The target is the REP element-mobilizing transposase RayT from Xanthomonadaceae, possibly a single domain of it.

Target sequence: MTDYRRTLVPGATYFFTVNLADRRATLLVDHIDLLRDAIRYARQRHPFVIDAMVVLPDHLHAIRTLPWGDADFPLRWRLIKTWFSRNLPLGEHRRASRIDKGERGIWQRRYWQHLIRD

Starting binder sequence: MSEKELLEKVLKIAEEGKKKGLSKKEVKEKIKKLVEEAYKEKGLKVNPKYIFFDYNNNDKFINLLEIVIKIEQ

Backbone model:
């Protein structure tokens, strides 16, 4: 059962699921180096730690521990998604059935989170 | 086994491996076996060359432990 979002607890450890919009796509694996670049970009602007991550063709799972004083992981996911989407080859954008070159049409807007540890 | 449970076990293997002084290769091999077994139970074949690690530094051996799964037919 997928929840859209839960209340954030600083210092807690969460499990996240982030999905592509197109269920037939394999973009995350096909462009894994771009995903790594997107994560690096987001970390440089807003430092964070991903404790572990598994990447499947159309979605990823990550474990993150929220820092005290900075629990804005929605911003960090948005930066990752935006960088990845902006740097995809143009042909991939057209397959997403969107004329906009932003993150729309590439990713589902919501993600799943689940508290692991208090 | 759920993907949440899988990732928790992956982290445990990496943390214990660092504590025991295992090489990255040894830890990677343990994690590959775990991942292959988990997805075999789901009827899926995982290509082990798509299981990667990306470490930030020596002090944070598991900070960015990346596993990339390509499902083969």
């Amino acid at each position: 059962m997928t929840d859209y979002r839960r209340t954030l607890v600083p210092g807690a450890t969460y499990f996240f699921t982030v999905n592509l919009a197109d269920r037939r796509a394999t973009l995350l694996v096909d462009h894994i180096d771009l995903l790594r670049d997107a994560i690096r970009y987001a970390r440089q602007r807003h430092p964070f730690v991903i404790d572990a991550m598994v990447v499947l063709p159309d979605h990823l799972h990550a474990i993150r521990t929220l820092p005290w004083g900075d629990a804005d992981f929605p911003l960090r996911w948005r930066l990752i998604k935006t960088w990845f989407s902006r740097n995809l080859p143009l042909g991939e954008h057209r397959r997403a059935s969107r004329i906009d070159k932003g993150e729309r049409g590439i990713w589902q807007r919501r993600y799943w989170q689940h508290l692991i540890r208090d | 086994m759920s993907e949440k449970e899988l990732l928790e076990k992956v982290l445990k293997i990496a943390e214990e491996g660092k504590k025991k002084g295992l090489s990255k290769k040894e830890v990677k091999e343990k994690i590959k076996k775990l991942v292959e077994e988990a997805y075999k139970e789901k009827g899926l074949k995982v290509n082990p060359k798509y299981i990667f690690f990306d470490y930030n530094n020596n002090d944070k051996f598991i900070n960015l432990l990346e596993i990339v799964i390509k499902i083969e037919q």

Every structure and outcome here is computed, and none has been measured.

The binder's Leu11 rests on target Asp51, Ala52 and Ile63, while its Ile67 and Ile69 pair through the backbone with a target strand and touch Val54. Is Leu11→Gly with Ile67→His and Ile69→Leu predicted to improve on the parent, meaning the best design so far?

No, it is a predicted step backward. The binder docks differently: His67 meets target Phe15 and Ile116, and Gly11 and Leu69 make no lasting contact. Lost strand pairing probably matters, though no single replacement can be blamed.

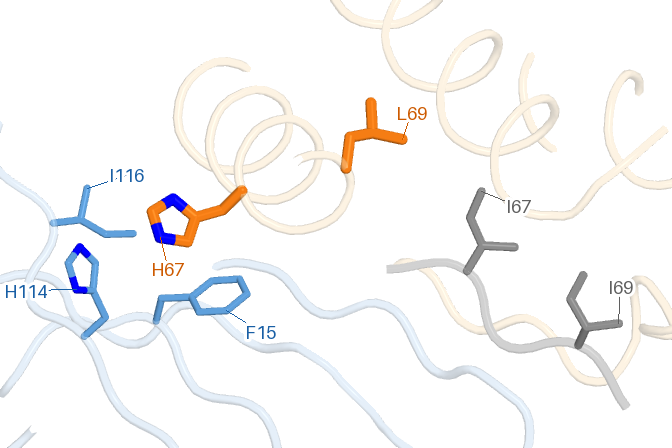
Ile67→His and Ile69→Leu near target Phe15, His114 and Ile116, with old side chains gray, new ones orange and target residues blue. Here and below, any dashes link polar atoms that lie close in one sampled model; the discussion ignores those that don't recur across predictions.

Binder Leu7 nestles among target Ala52, Val54, His61 and Ile63, binder Tyr39 touches target Leu56, and Ile67 pairs with the target strand. Is the Leu7→Ile, Tyr39→Ile and Ile67→Val variant predicted to bind more weakly than the parent, or more strongly?

Much more weakly, the prediction suggests. No reliable pose emerges, so contacts cannot explain it. Isoleucine branches closer to the backbone than leucine and might fit poorly at position 7, but that replacement is not isolated.

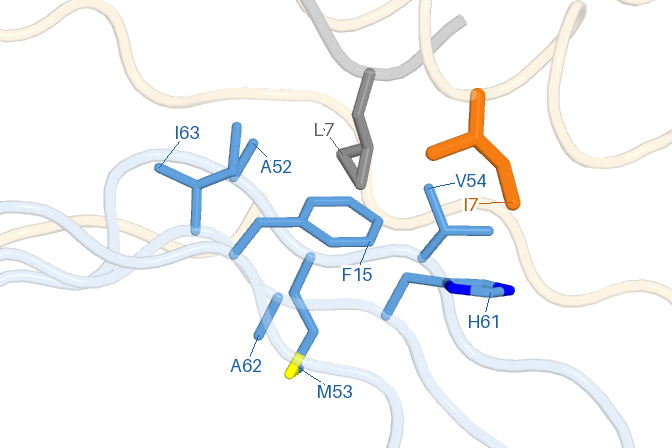
Leu7→Ile among target Ala52, Val54, His61 and Ile63.

Binder Phe52 has no lasting contact with the target. Is Phe52→Asn harmful or helpful to the complex?

Neither; it is predicted to be roughly neutral, and the parent stays. Asn52 only grazes target Arg36, probably too lightly to matter.

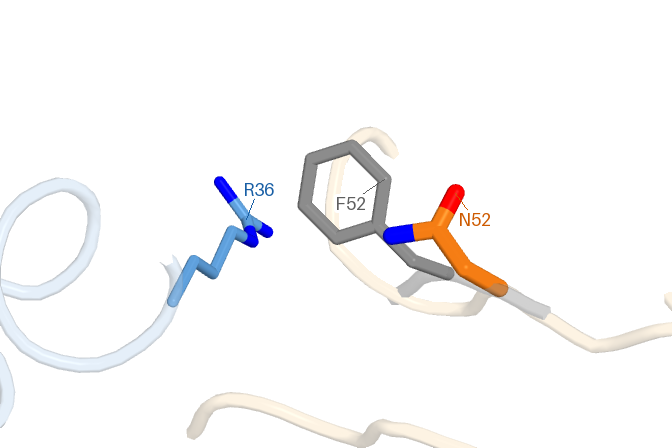
Phe52→Asn beside target Arg36.

Binder Glu3 lies against target His61, Lys60 brushes target Val49, and Ile67 sits on target Val54. Would one expect Glu3→Asn with Lys60→Ile and Ile67→Trp to bind less well than the parent?

Yes, far weaker binding is predicted. The model finds no convincing placement. Tryptophan may be too bulky for the paired strand, although the other replacements could contribute.

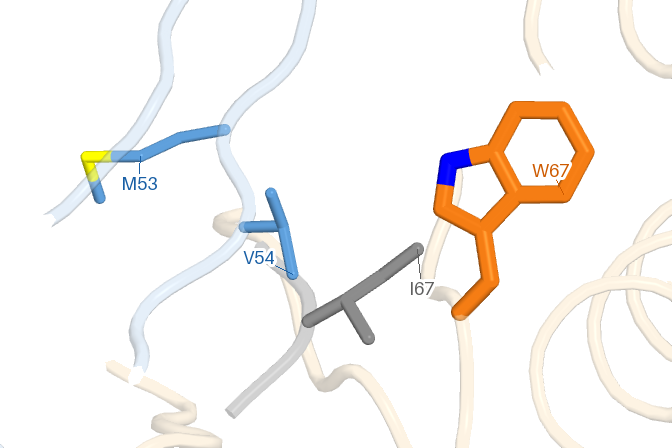
Ile67→Trp near target Met53 and Val54.

What is the computed verdict on Glu3→Leu alone, at the binder position facing target His61: tighter, looser or the same?

Looser, by prediction. Leu3 still touches that histidine, but the pose shifts and binder Leu11 leaves target Ala52. The site may prefer a polar side chain that can hydrogen-bond.

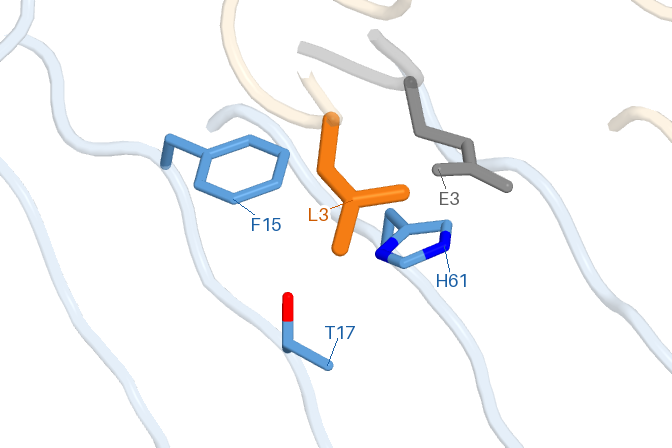
Glu3→Leu near target Phe15, Thr17 and His61.

Binder Phe52 stays clear of the target, Leu64 touches target Ile50, and Ile67 pairs with target Met53 and Val55 while resting on Val54. Is Phe52→Arg with Leu64→Tyr and Ile67→Leu predicted to beat the parent?

Yes, it is a predicted improvement and becomes the parent. Tyr64 and Leu67 keep their predecessors' contacts, and Arg52 lies against target Arg36 despite their like charges. Binder Glu3 gains hydrogen bonds to target His59 and His61, while some packing elsewhere is lost. Those bonds may help, but credit cannot be divided among the replacements.

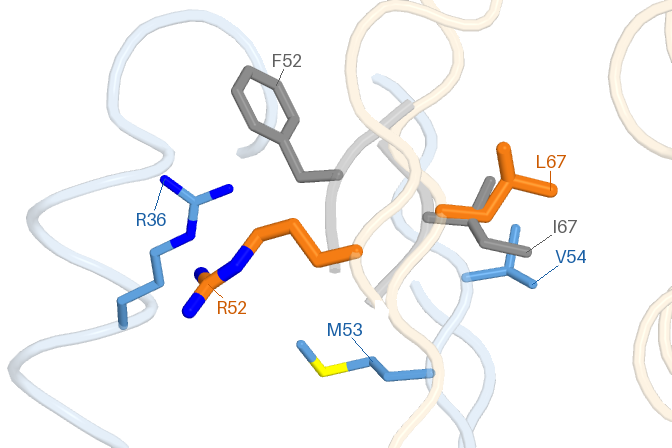
Ile67→Leu and Phe52→Arg with target Arg36, Met53 and Val54.

Binder Leu65 and Leu67 form backbone hydrogen bonds with the target strand, and Val68 touches target Val29, Ile32 and Val55. Would Leu65→Pro with Leu67→Tyr and Val68→Ala be expected to weaken or strengthen binding?

It is predicted to weaken it greatly, leaving no trustworthy pose. Proline lacks the backbone hydrogen used in strand pairing, making it a plausible culprit, though tyrosine's bulk and alanine's smallness could also hurt.

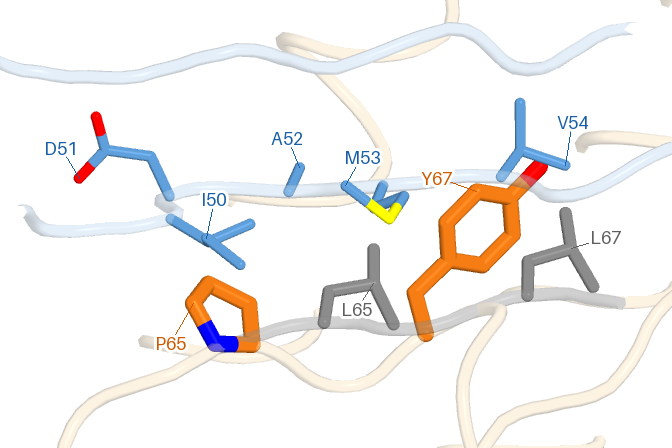
Leu67→Tyr and Leu65→Pro along target Ile50 through Val54.

Binder Asn63 just brushes target Asp51. Does Asn63→Leu harm the complex or help it?

It is predicted to harm it. Leu63 only skims target Ile50 and Asp51, and binder Leu7 regains target His61. These contacts explain little, though a greasy side chain may suit this polar spot poorly.

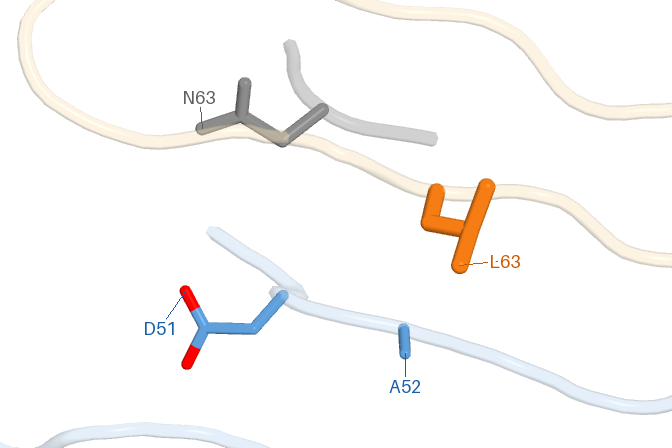
Asn63→Leu beside target Asp51 and Ala52.

Binder Phe61, in a loop, holds no lasting target contact. Should the Phe61→Arg variant be expected to bind less well than the parent?

No, better binding is expected, and Arg61 is carried forward. It forms a salt bridge with target Asp51, so charge pairing is the likely reason. Binder Leu7 and Leu11 also gain packing, while binder Tyr39 and Val68 lose some.

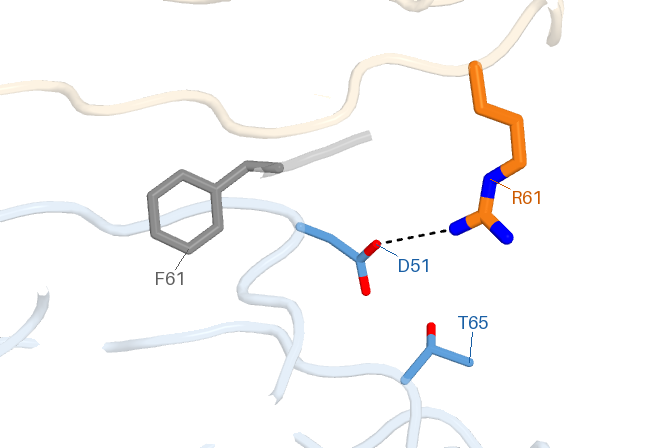
Phe61→Arg near target Asp51 and Thr65.

Binder Glu3 hydrogen-bonds to target His59 and His61, Glu8 grazes target Ile63 and Ile116, and Leu65 pairs with target Asp51 and Met53 while touching Ala52. Is predicted binding tighter, looser or unchanged with Glu3→Trp, Glu8→Val and Leu65→Asn?

The computed answer is looser. Trp3 lies on target Val54, Leu56 and His61 without hydrogen bonds, and Val8 remains marginal. The pose shifts, Asn65 pairs with target Ile50 instead, and binder Arg61 loses its salt bridge. The slipped strand probably contributes.

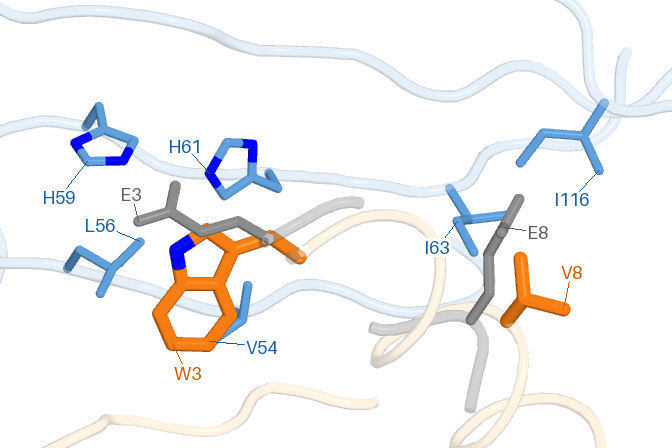
Glu3→Trp and Glu8→Val near target Val54, Leu56, His59, His61, Ile63 and Ile116.

Binder Arg52 leans on target Arg36, Tyr64 on target Ile50 and Met53, and Leu65 on target Ala52. Do Arg52→Trp, Tyr64→Leu and Leu65→Phe together promise an improvement?

No, they bring a large predicted setback. Trp52 makes no lasting contact, Leu64 keeps only target Ile50, and Phe65 retains target Ala52 but loses the backbone bond to Asp51. The binder's first helix also loses packing. These modest losses only partly account for so large a drop.

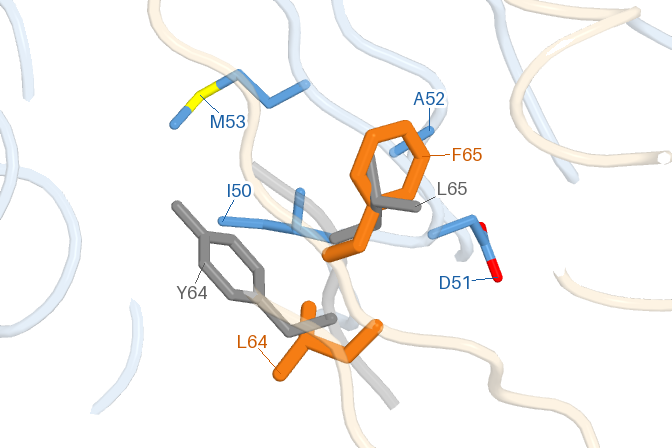
Leu65→Phe and Tyr64→Leu against target Ile50, Asp51, Ala52 and Met53.

Binder Arg61 bridges to target Asp51, Val68 covers target Val29 and Ile32, and Lys70 touches that same Val29. Would Arg61→Lys with Val68→Glu and Lys70→Gly be expected to bind more weakly or more strongly?

Far more weakly, according to the prediction. Lys61 and Gly70 hold no lasting contact, Glu68 merely skims the hydrophobic patch, and binder Glu3 loses its hydrogen bonds. A charge probably suits that patch badly, and lysine does not reproduce arginine's salt bridge here.

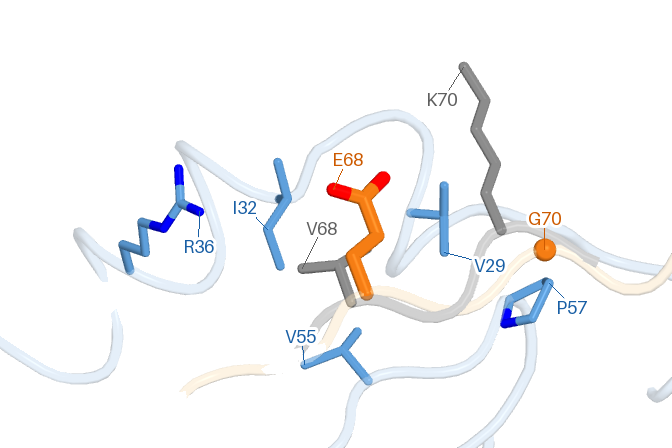
Val68→Glu and Lys70→Gly near target Val29, Ile32, Val55 and Pro57.

Binder Leu11 touches target Asp51, Ala52 and Ile63, Leu67 touches target Val54, and Ile69 touches target Val54 and Leu56. Is Leu11→Lys with Leu67→Val and Ile69→Ala harmful or helpful?

Helpful, the model predicts, and this variant becomes the parent. Lys11 forms a salt bridge with target Asp51, a plausible source of the gain, though it is not tested alone. Val67 and Ala69 give up side-chain packing but keep their backbone bonds, suggesting that pairing matters more than bulk there. Valine at 67 also appears in an earlier, much poorer variant, so its companions evidently matter.

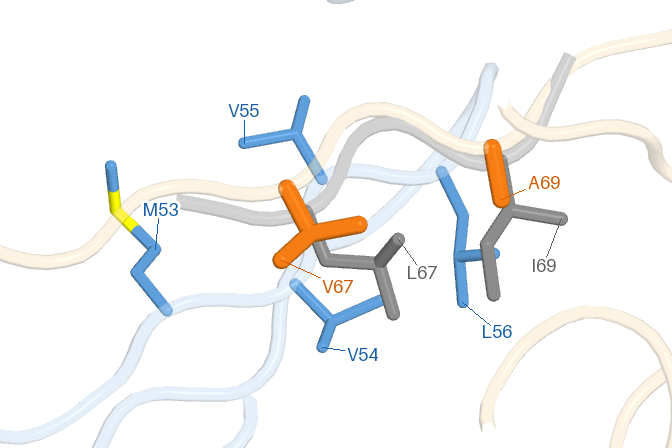
Ile69→Ala and Leu67→Val along target Met53, Val54, Val55 and Leu56.

Binder Glu3 now rests on target Phe15 and His61. Is the Glu3→Gln variant predicted to bind less well than the parent?

No, comparable binding is predicted, and Glu3 stays. Gln3 keeps both contacts and hydrogen-bonds to target His61. Together with the leucine result, this suggests that polarity matters more here than charge.

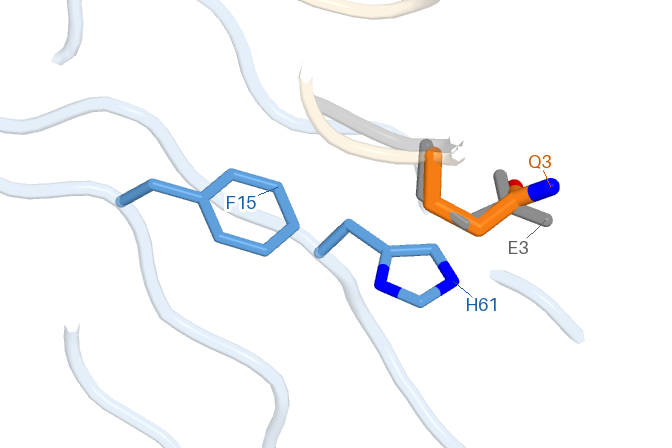
Glu3→Gln beside target Phe15 and His61.

Binder Glu3 touches target Phe15 and His61, Ile62 touches target Asp51, and Glu66 forms a salt bridge with target Arg36. Is the modelled binding tighter, looser or the same with Glu3→Met, Ile62→Leu and Glu66→Lys?

Much looser, as modelled. Met3 keeps the old contacts, Leu62 barely reaches the target, and Lys66 puts a positive charge beside target Arg36. Binder Arg52 and Asn63 also lose contacts. Trading attraction for repulsion is the likeliest cause.

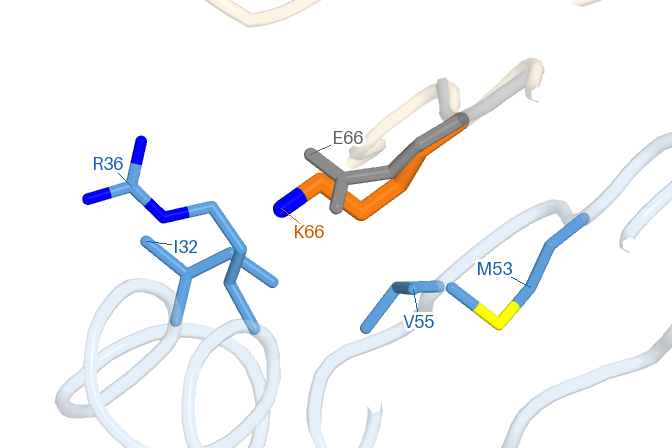
Glu66→Lys near target Ile32, Arg36, Met53 and Val55.

Binder Asn63 now hydrogen-bonds to target Arg43 and Ile50, Glu66 pairs with target Arg36, and Lys70 touches target Val29. Is Asn63→Phe with Glu66→Lys and Lys70→Arg predicted to surpass the parent?

No, it is a large predicted step back. Phe63 and Arg70 make no lasting contact, and Lys66 again faces target Arg36. Both variants carrying Lys66 fare badly, which implicates the charge reversal, though losing Asn63's hydrogen bonds probably adds to it.

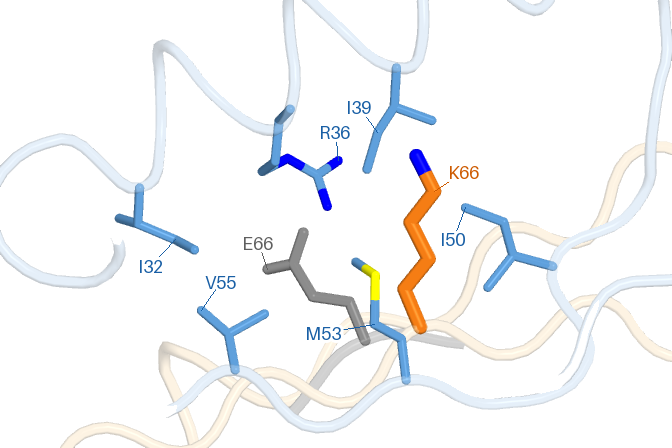
Glu66→Lys near target Ile32, Arg36, Ile39 and Met53.

Which design comes out best overall?

It is the one carrying Leu11→Lys, Phe52→Arg, Phe61→Arg, Leu64→Tyr, Ile67→Val and Ile69→Ala. It is predicted to bind far better than the start, with a confidently modelled interface.

Final binder sequence: MSEKELLEKVKKIAEEGKKKGLSKKEVKEKIKKLVEEAYKEKGLKVNPKYIRFDYNNNDKRINYLEVVAKIEQ

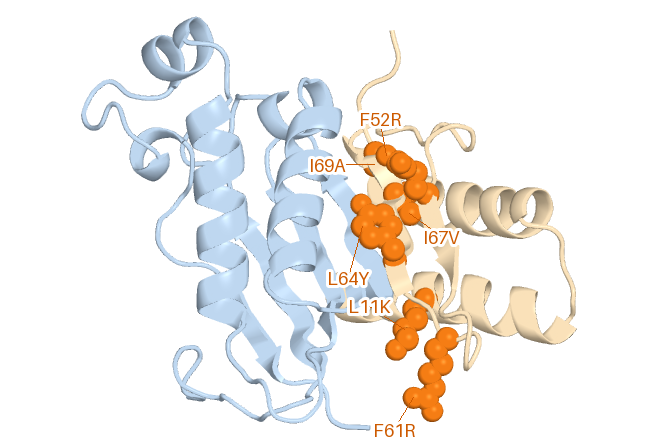
The final complex, with the target pale blue, the binder pale orange and side chains that differ from the start as orange spheres.

What does this target want from a binder?

The predictions favor a strand, binder positions 63 to 69, whose backbone pairs with target Ile50, Met53 and Val55. Along it they favor polar Asn63 near target Arg43, Tyr64 on target Ile50, Leu65 on target Ala52, acidic Glu66 opposite target Arg36, and hydrophobic Val68 on target Val29 and Ile32. Positions 67 and 69 can be small and nonpolar.

On the binder's first helix, the favored designs keep Leu7 in the hydrophobic patch around target Val54 and Ile63, with glutamate or glutamine at position 3 beside target His61. A positive charge near target Asp51 also appears useful: Arg61 supplies it first, and Lys11 holds the salt bridge in the final model.

The predictions disfavor nonpolar residues at binder positions 3 and 63. On the less certain evidence of combined replacements, they also argue against proline in the pairing strand, large rings at 67, a positive charge at 66 and a negative one at 68.